# Fitting a minibinder to a bacterial UspA domain

The surface this binder covers, on a bacterial UspA domain-containing protein, is a stretch of strand with loops and helices on either side. An 89-residue minibinder lies against it, making contact through its first two helices.

Target sequence: MKILVGYDGSKVAEEAVKLAQKHGHAFKAEIYILTSLMQSPTLKKEDIDKAESKLEKLRTAFKIDDIPCETQASVNFQSPGEHLVYYAKDNNIDEIIIGVRRRSKVGKMVFGSTAQYVILEAPCPVLAVK

Starting binder: RRRSNYILALILRYLSQLLQQGGGDSDFSKDDVIALNRAYNKGDGKKAEKALKKIYDSLSPKDQKDFQEYLAENGFSYEQALADLRNLR

Computed backbone of the complex, before any changes:
Amino acid sequence: MKILVGYDGSKVAEEAVKLAQKHGHAFKAEIYILTSLMQSPTLKKEDIDKAESKLEKLRTAFKIDDIPCETQASVNFQSPGEHLVYYAKDNNIDEIIIGVRRRSKVGKMVFGSTAQYVILEAPCPVLAVK
Amino acid sequence: RRRSNYILALILRYLSQLLQQGGGDSDFSKDDVIALNRAYNKGDGKKAEKALKKIYDSLSPKDQKDFQEYLAENGFSYEQALADLRNLR
Repeated sequence: MKILVGYDGSKVAEEAVKLAQKHGHAFKAEIYILTSLMQSPTLKKEDIDKAESKLEKLRTAFKIDDIPCETQASVNFQSPGEHLVYYAKDNNIDEIIIGVRRRSKVGKMVFGSTAQYVILEAPCPVLAVK
Repeated sequence: RRRSNYILALILRYLSQLLQQGGGDSDFSKDDVIALNRAYNKGDGKKAEKALKKIYDSLSPKDQKDFQEYLAENGFSYEQALADLRNLR
């Protein structure tokens, strides 16, 4: 079983990682953690380095816990949601876990554009964690 | 893979700027850039190298020189960029 985690460093992304750890144990799953950085004129080397450093810490934590884990920080011409979806297709991912936040309290929950795209377009089940 | 990730970021930034300018002096498309990016993300170094070469060969001699100077200002040659893309794991 292959589980993909979308990771942007937010608190809800940390909750997604915790769920992936539980599923890694429960299902003997391989964990893939992806940080998608959208190309822009303001993207700096520091931003890429920080993403890679955060992912390495996560990979090490999973390794200590005897759960197979691969990580990737990628700079993308396409959106983060598009990246997660085609990564899932290309790597035969069985489950995607993403963190979600309520953006508005005006009677309606609004998902970010990444979560909305992944939920609608993913080739596999999506678990949304708050 | 850290060096190649930053080199790819520089390449994508430059190509995005050329596409924004209308790409009038170049015969590459948004789809060519997407193909390069996806090949890199899959770790398909042969395909990533081929995709970059296709884009580069479509550039005018002036744009090729400008691209080389852009990479050099950031500490890389075009040849280094090709090698780093080709040798993905």

All structures and outcomes here come from computed models, and none is measured.

Binder helix 1 reaches the target's P41, K45, I48 and E52 and crosses its strand at A73 and V75. Helix 2 runs from the target's loop residues F77 and Q78 toward Y86 and D90. Every edit is in the binder, and each variant is built on and compared with the baseline, the best design so far.

## Both helices along the target's strand

What happens with L12→K in helix 1, together with N37→H and R38→F in helix 2?

The variant ranks far lower, and no reliable placement on the target emerges. In the baseline, L12 rests on the target's Q39, V75 and N76, N37 hydrogen-bonds to the backbone of V75 and F77, and R38 lies on Y86 and pairs with D90. A charge at 12, a ring at 37 or the missing charge at 38 could each be responsible.

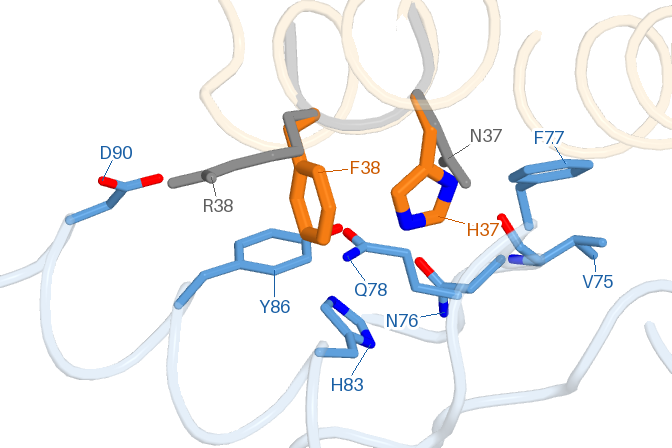
R38→F and N37→H, laid onto the baseline pose near target V75, F77, Y86 and D90, with old side chains gray, new ones orange and target residues blue. Each close-up shows one of several predicted models, with close polar atoms joined by dashes; the description keeps to bonds found in a majority of the models.

How do L12→F, L19→Y and R38→Q fare?

They are predicted to be very harmful, leaving the binding position uncertain. Larger rings may not fit where L12 meets the target's V75 and L19 meets its F77. Glutamine also cannot reproduce R38's salt bridge.

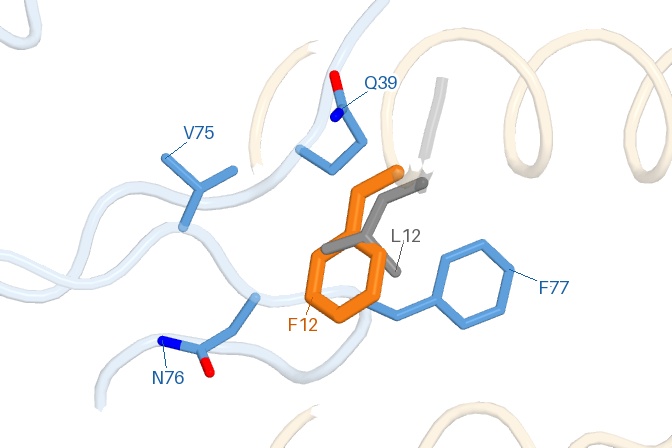
L12→F beside target Q39, V75, N76 and F77.

What about L8→W in helix 1, with K30→Q and K42→I in helix 2?

A much weaker binder is expected. W8 only grazes the target's V75, as leucine does. Q30 stays on F77, and I42 touches Y86 as well as D90, though it cannot pair with that acid. Elsewhere, binder R2 loses its salt bridge to target E52 and R13 leaves P41, which may outweigh the added packing.

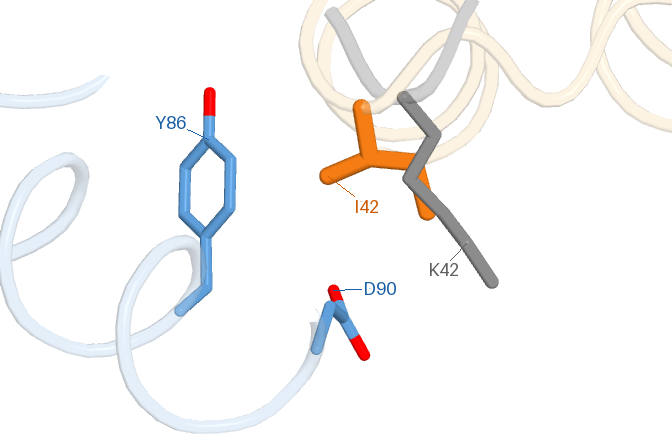
K42→I beside target Y86 and D90.

Suppose the edits are L19→H, V33→A and N41→Q?

This combination ranks far lower, with no dependable model of the complex. Binder L19 and V33 both cover the target's F77, and a more polar or smaller residue probably covers it less well. N41, in helix 2, hydrogen-bonds through its side chain to target S74, N76 and Y86, an arrangement that glutamine's extra carbon could upset.

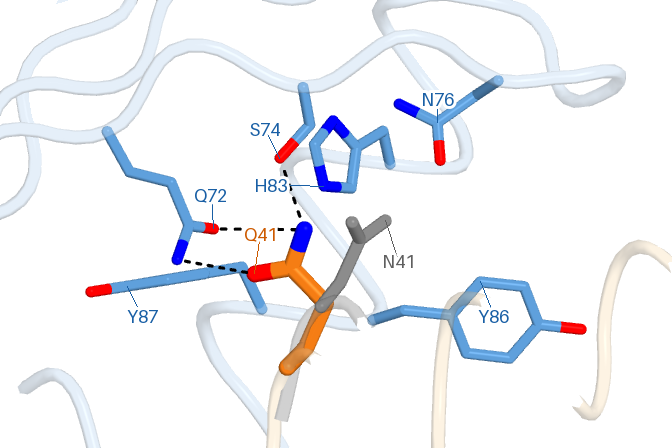
N41→Q among target Q72, S74, N76 and Y86.

What follows from R1→T at the binder's tip and L12→V?

The pair is predicted to be very harmful, and the pose becomes uncertain. R1 merely brushes the target's Q72, so position 12 is the likelier cause. Valine is shorter than leucine and less suited to a helix, and it may not reach across target Q39, V75 and N76.

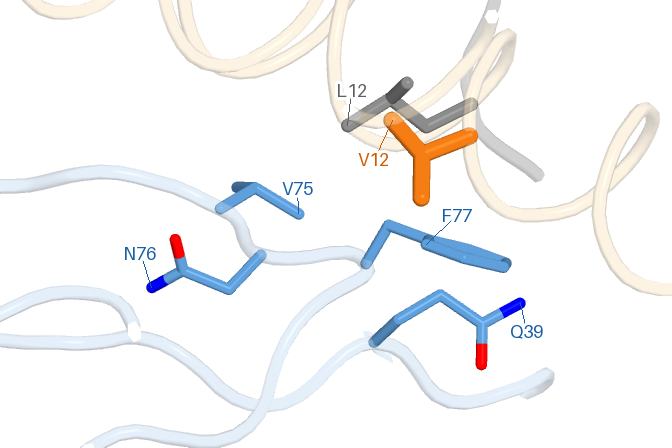
L12→V beside target Q39, V75 and N76.

## Around the target's loops

How does helix 1 respond to R13→N and S16→A?

The variant ranks higher and becomes the baseline. Position 13 trades packing on the target's P41 for a hydrogen bond to Q39. S16 only skims Q39 and F77, whereas A16 settles against F77. Alanine suits both a helix and an aromatic neighbor, although either edit could supply the gain.

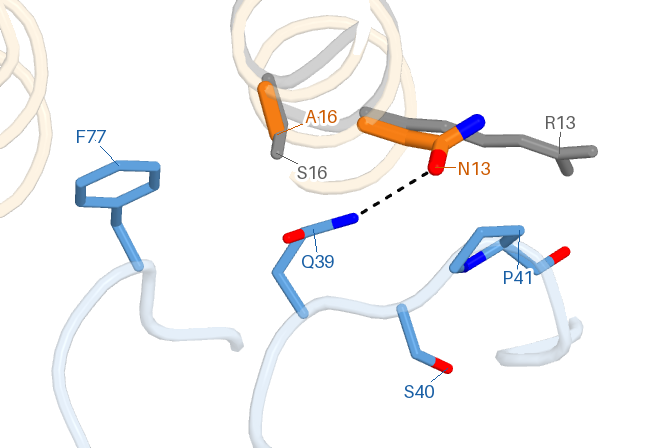
R13→N and S16→A near target Q39, P41 and F77.

What if helix 2 takes K30→N, V33→A and I34→P?

The result is expected to be a far weaker binder, and it cannot be placed reliably. All the original side chains lie against the target's F77, with I34 also touching Q78. The replacements offer less nonpolar surface, and proline probably distorts the helix.

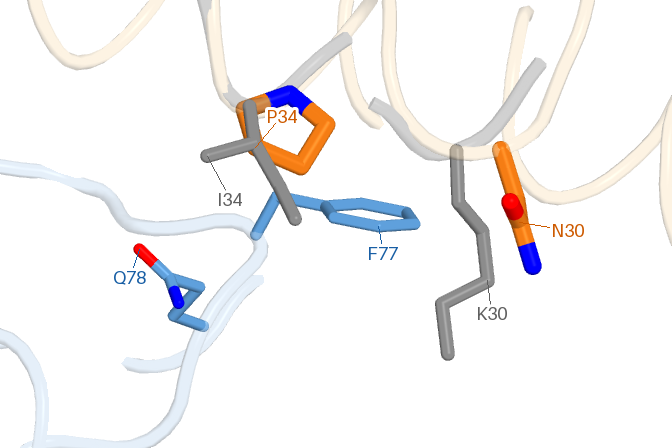
I34→P and K30→N, laid onto the baseline pose near target F77 and Q78.

## The strand and its flanking helices

Where do N5→R, A9→L and R38→N lead?

They rank far lower and yield no convincing pose. Binder N5 hydrogen-bonds to the target's E52 and the backbone of A73, while A9 sits against V75. Arginine might seem a match for E52, but both helix 1 edits add bulk where room may be scarce. Asparagine at 38 may also fall short of target Y86.

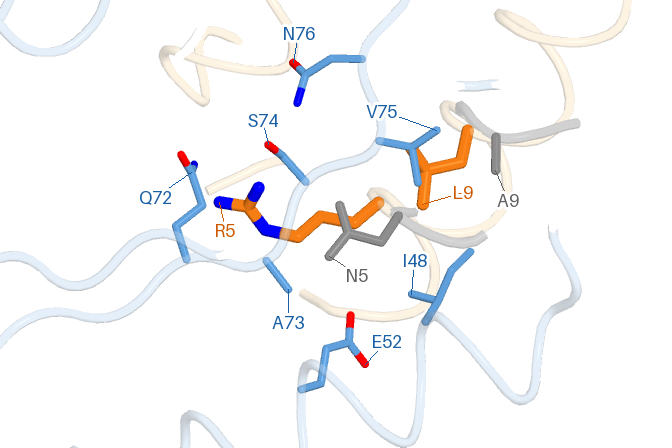
A9→L and N5→R, laid onto the baseline pose near target I48, E52, A73 and V75.

And V33→I, N37→Q and K42→L, all in helix 2?

These are predicted to be very harmful, despite a busier interface. I33 stays on the target's F77, and L42 spreads over Y86, Y87 and D90. Q37 hydrogen-bonds to N76, Y86 and the backbone of F77 and Q78, but gives up the bond to the V75 backbone. That loss, or the missing charge beside D90, may matter more than the gains.

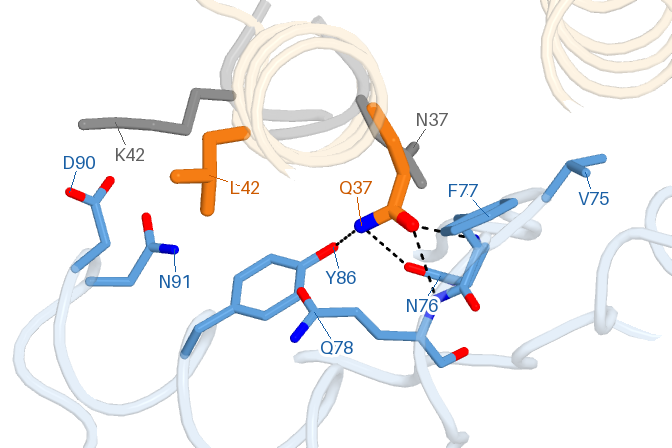
N37→Q and K42→L near target V75, F77, Y86 and D90.

What is the effect of D27→H, in a binder loop, with N37→D?

The ranking drops sharply, and the model finds no trustworthy pose. D27 has no lasting contact with the target, which points toward position 37. Aspartate has asparagine's shape but lacks its hydrogen-bond donor, and it brings a negative charge near the target's backbone oxygens.

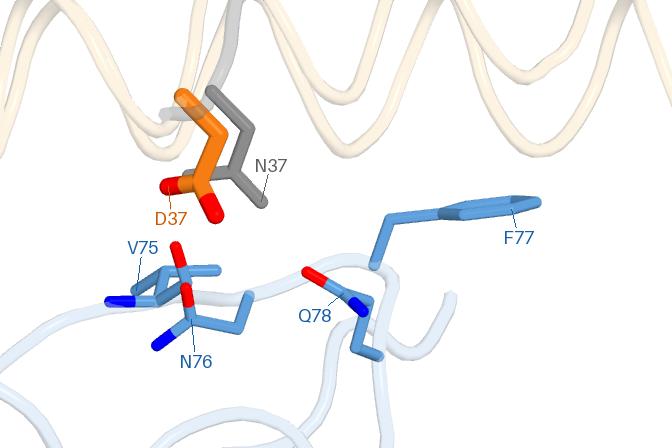
N37→D beside target V75, N76, F77 and Q78.

How do the neutral, polar edits N37→S and R38→Q compare?

A much weaker binder is expected. The shorter S37 keeps the bond to the target's F77 backbone but loses the one to V75. Q38 stays on Y86 and hydrogen-bonds to Q78. Binder N41 picks up bonds to target S74 and the V75 backbone, and K42 pairs with D90, yet these apparently do not compensate.

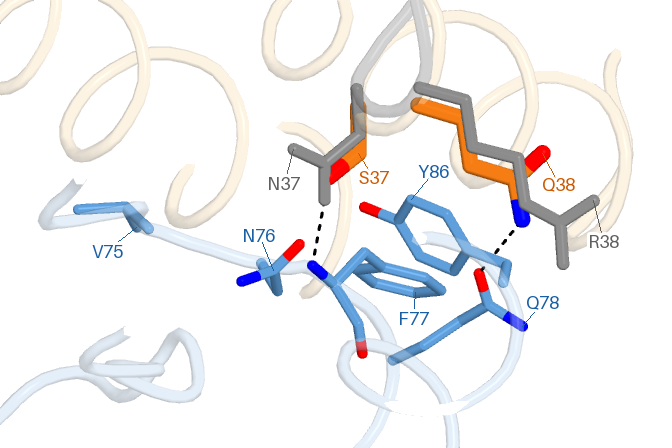
N37→S and R38→Q near target V75, F77, Q78 and Y86.

What becomes of helix 1 with N5→T, Y6→V and L12→Q?

This variant ranks far lower, and the binder shifts on the target. T5 no longer hydrogen-bonds to target E52 or A73, and V6 meets I48 in place of K45. Q12 bonds to the V75 backbone but leaves Q39 and N76. Binder A9 slides from V75 to I48, suggesting that the original side chains help hold the helix in register.

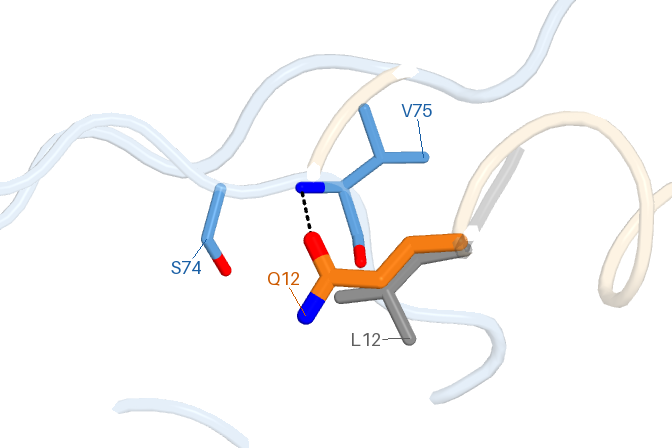
L12→Q near target S74 and V75, with the old binder laid onto the new pose.

What comes of Y6→F paired with N37→D?

The pair is predicted to be very harmful, with no clear binding position. Phenylalanine retains the ring that lies on the target's K45 and drops only a hydroxyl. The lost donor at 37 is the more plausible cause, though the edits are not separated.

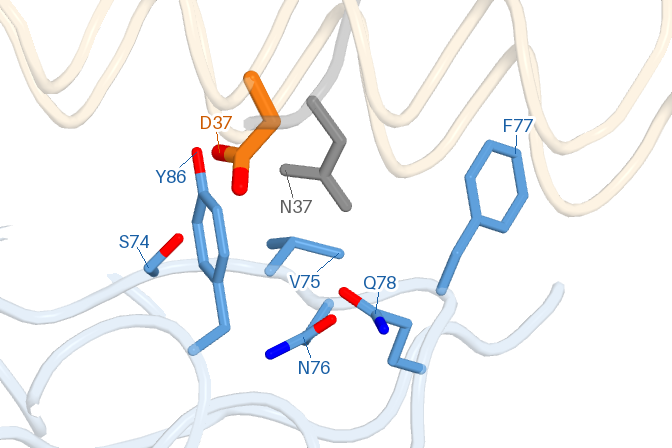
N37→D among target S74, V75, F77 and Y86.

What if Y6→F comes with K30→E and K42→R?

Binding is expected to be far weaker, and the pose is unresolved. K30 lays its long chain on the target's F77, where a shorter, acidic glutamate may sit poorly. Arginine preserves the positive charge beside target D90. Without a reliable structure, no single edit can be blamed.

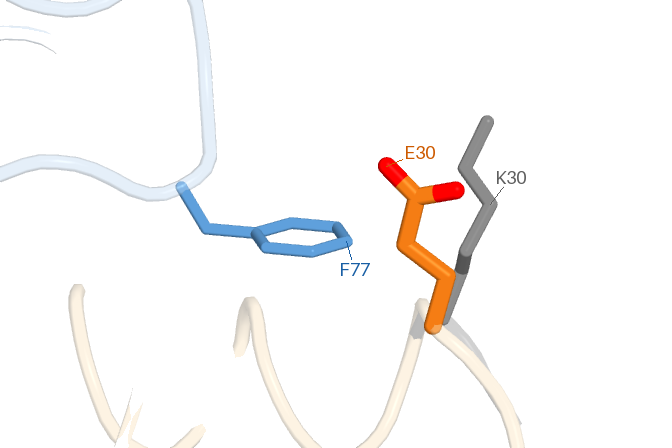
K30→E, laid onto the baseline pose beside target F77.

How do R1→S, N5→L and K42→R work together?

They are predicted to be helpful, and this variant becomes the baseline. Position 1 has no stable target contact before or after. L5 exchanges hydrogen bonds to target E52 and A73 for packing against I48, A73, S74 and V75, a largely nonpolar patch suited to leucine. R42 forms a salt bridge with D90, which lysine only touches. Either change could contribute, and since K42→R also appears in the previous variant, it does not guarantee a gain.

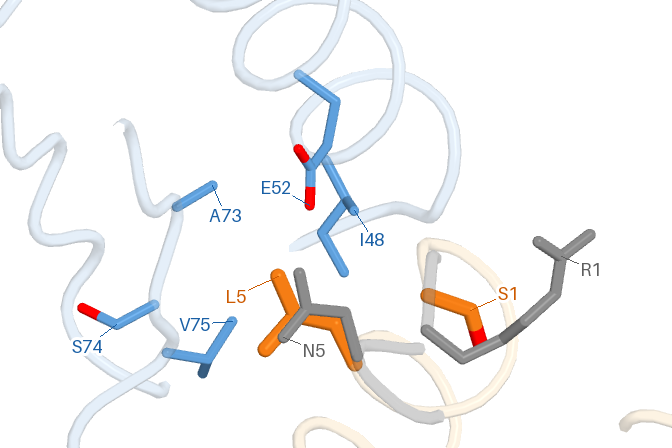
N5→L and R1→S, with target I48, E52, A73, S74 and V75.

On this baseline, what do Y6→F and N37→D do?

They rank far lower, this time with a pose to inspect. F6 keeps tyrosine's contacts with target K45 and I48. D37 bonds to the backbone of F77 and Q78 but loses V75. This supports the inference that position 37 needs asparagine's donor group, although it is never edited alone.

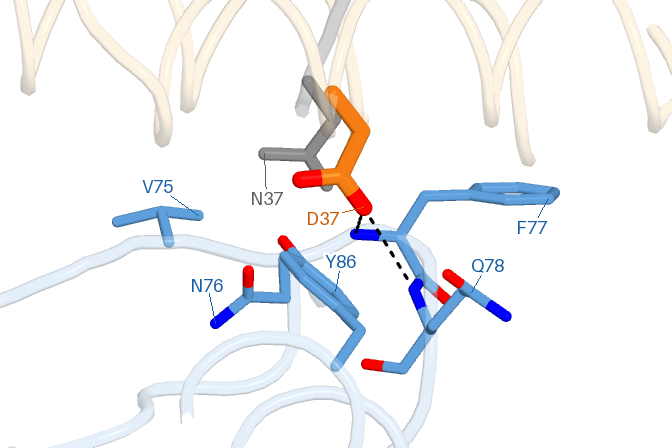
N37→D beside target V75, N76, F77 and Q78.

## The whole interface

The best design carries R1→S, N5→L, R13→N, S16→A and K42→R. It ranks far higher than the start, and its interface is predicted with confidence.

Final binder: SRRSLYILALILNYLAQLLQQGGGDSDFSKDDVIALNRAYNRGDGKKAEKALKKIYDSLSPKDQKDFQEYLAENGFSYEQALADLRNLR

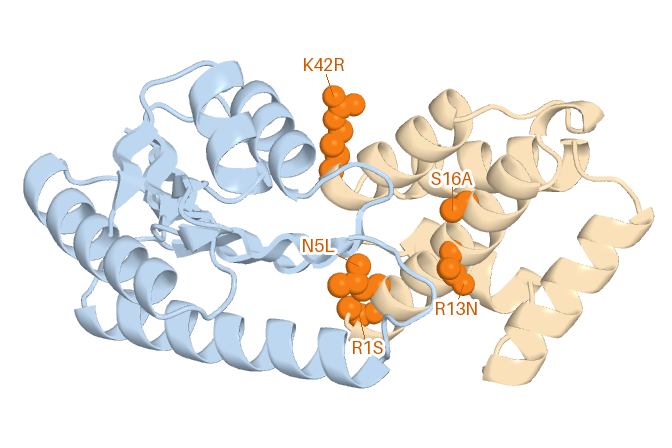
The final complex, with the target pale blue, the binder pale orange and side chains that differ from the start as orange spheres.

## What this target wants

The predictions favor nonpolar side chains of well-matched size along the target's strand: leucine at binder position 5, alanine at 9 and leucine at 12. Beside them, binder R2 rests on target E52, and Y6 on K45 and I48. The target's F77 is enclosed by binder A16, L19, V33, I34 and the long chain of K30. N13 comes with a gain, but its bond to target Q39 is absent from the final model, so its role is uncertain.

On helix 2, the favored designs keep asparagine at 37, bonded to the backbone of target V75 and F77, and at 41, bonded to N76, H83 and Y86. Arginines at 38 and 42 complement the target's D90.

Because the edits always come in groups, the warnings are inferences. The predictions argue against replacing L12 or N37, even with close relatives, and against thinning the cover over target F77, putting proline in helix 2 or removing positive charge near D90. Extra contacts elsewhere do not rescue the modelled variants in which position 37 loses its bond to the target's V75 backbone.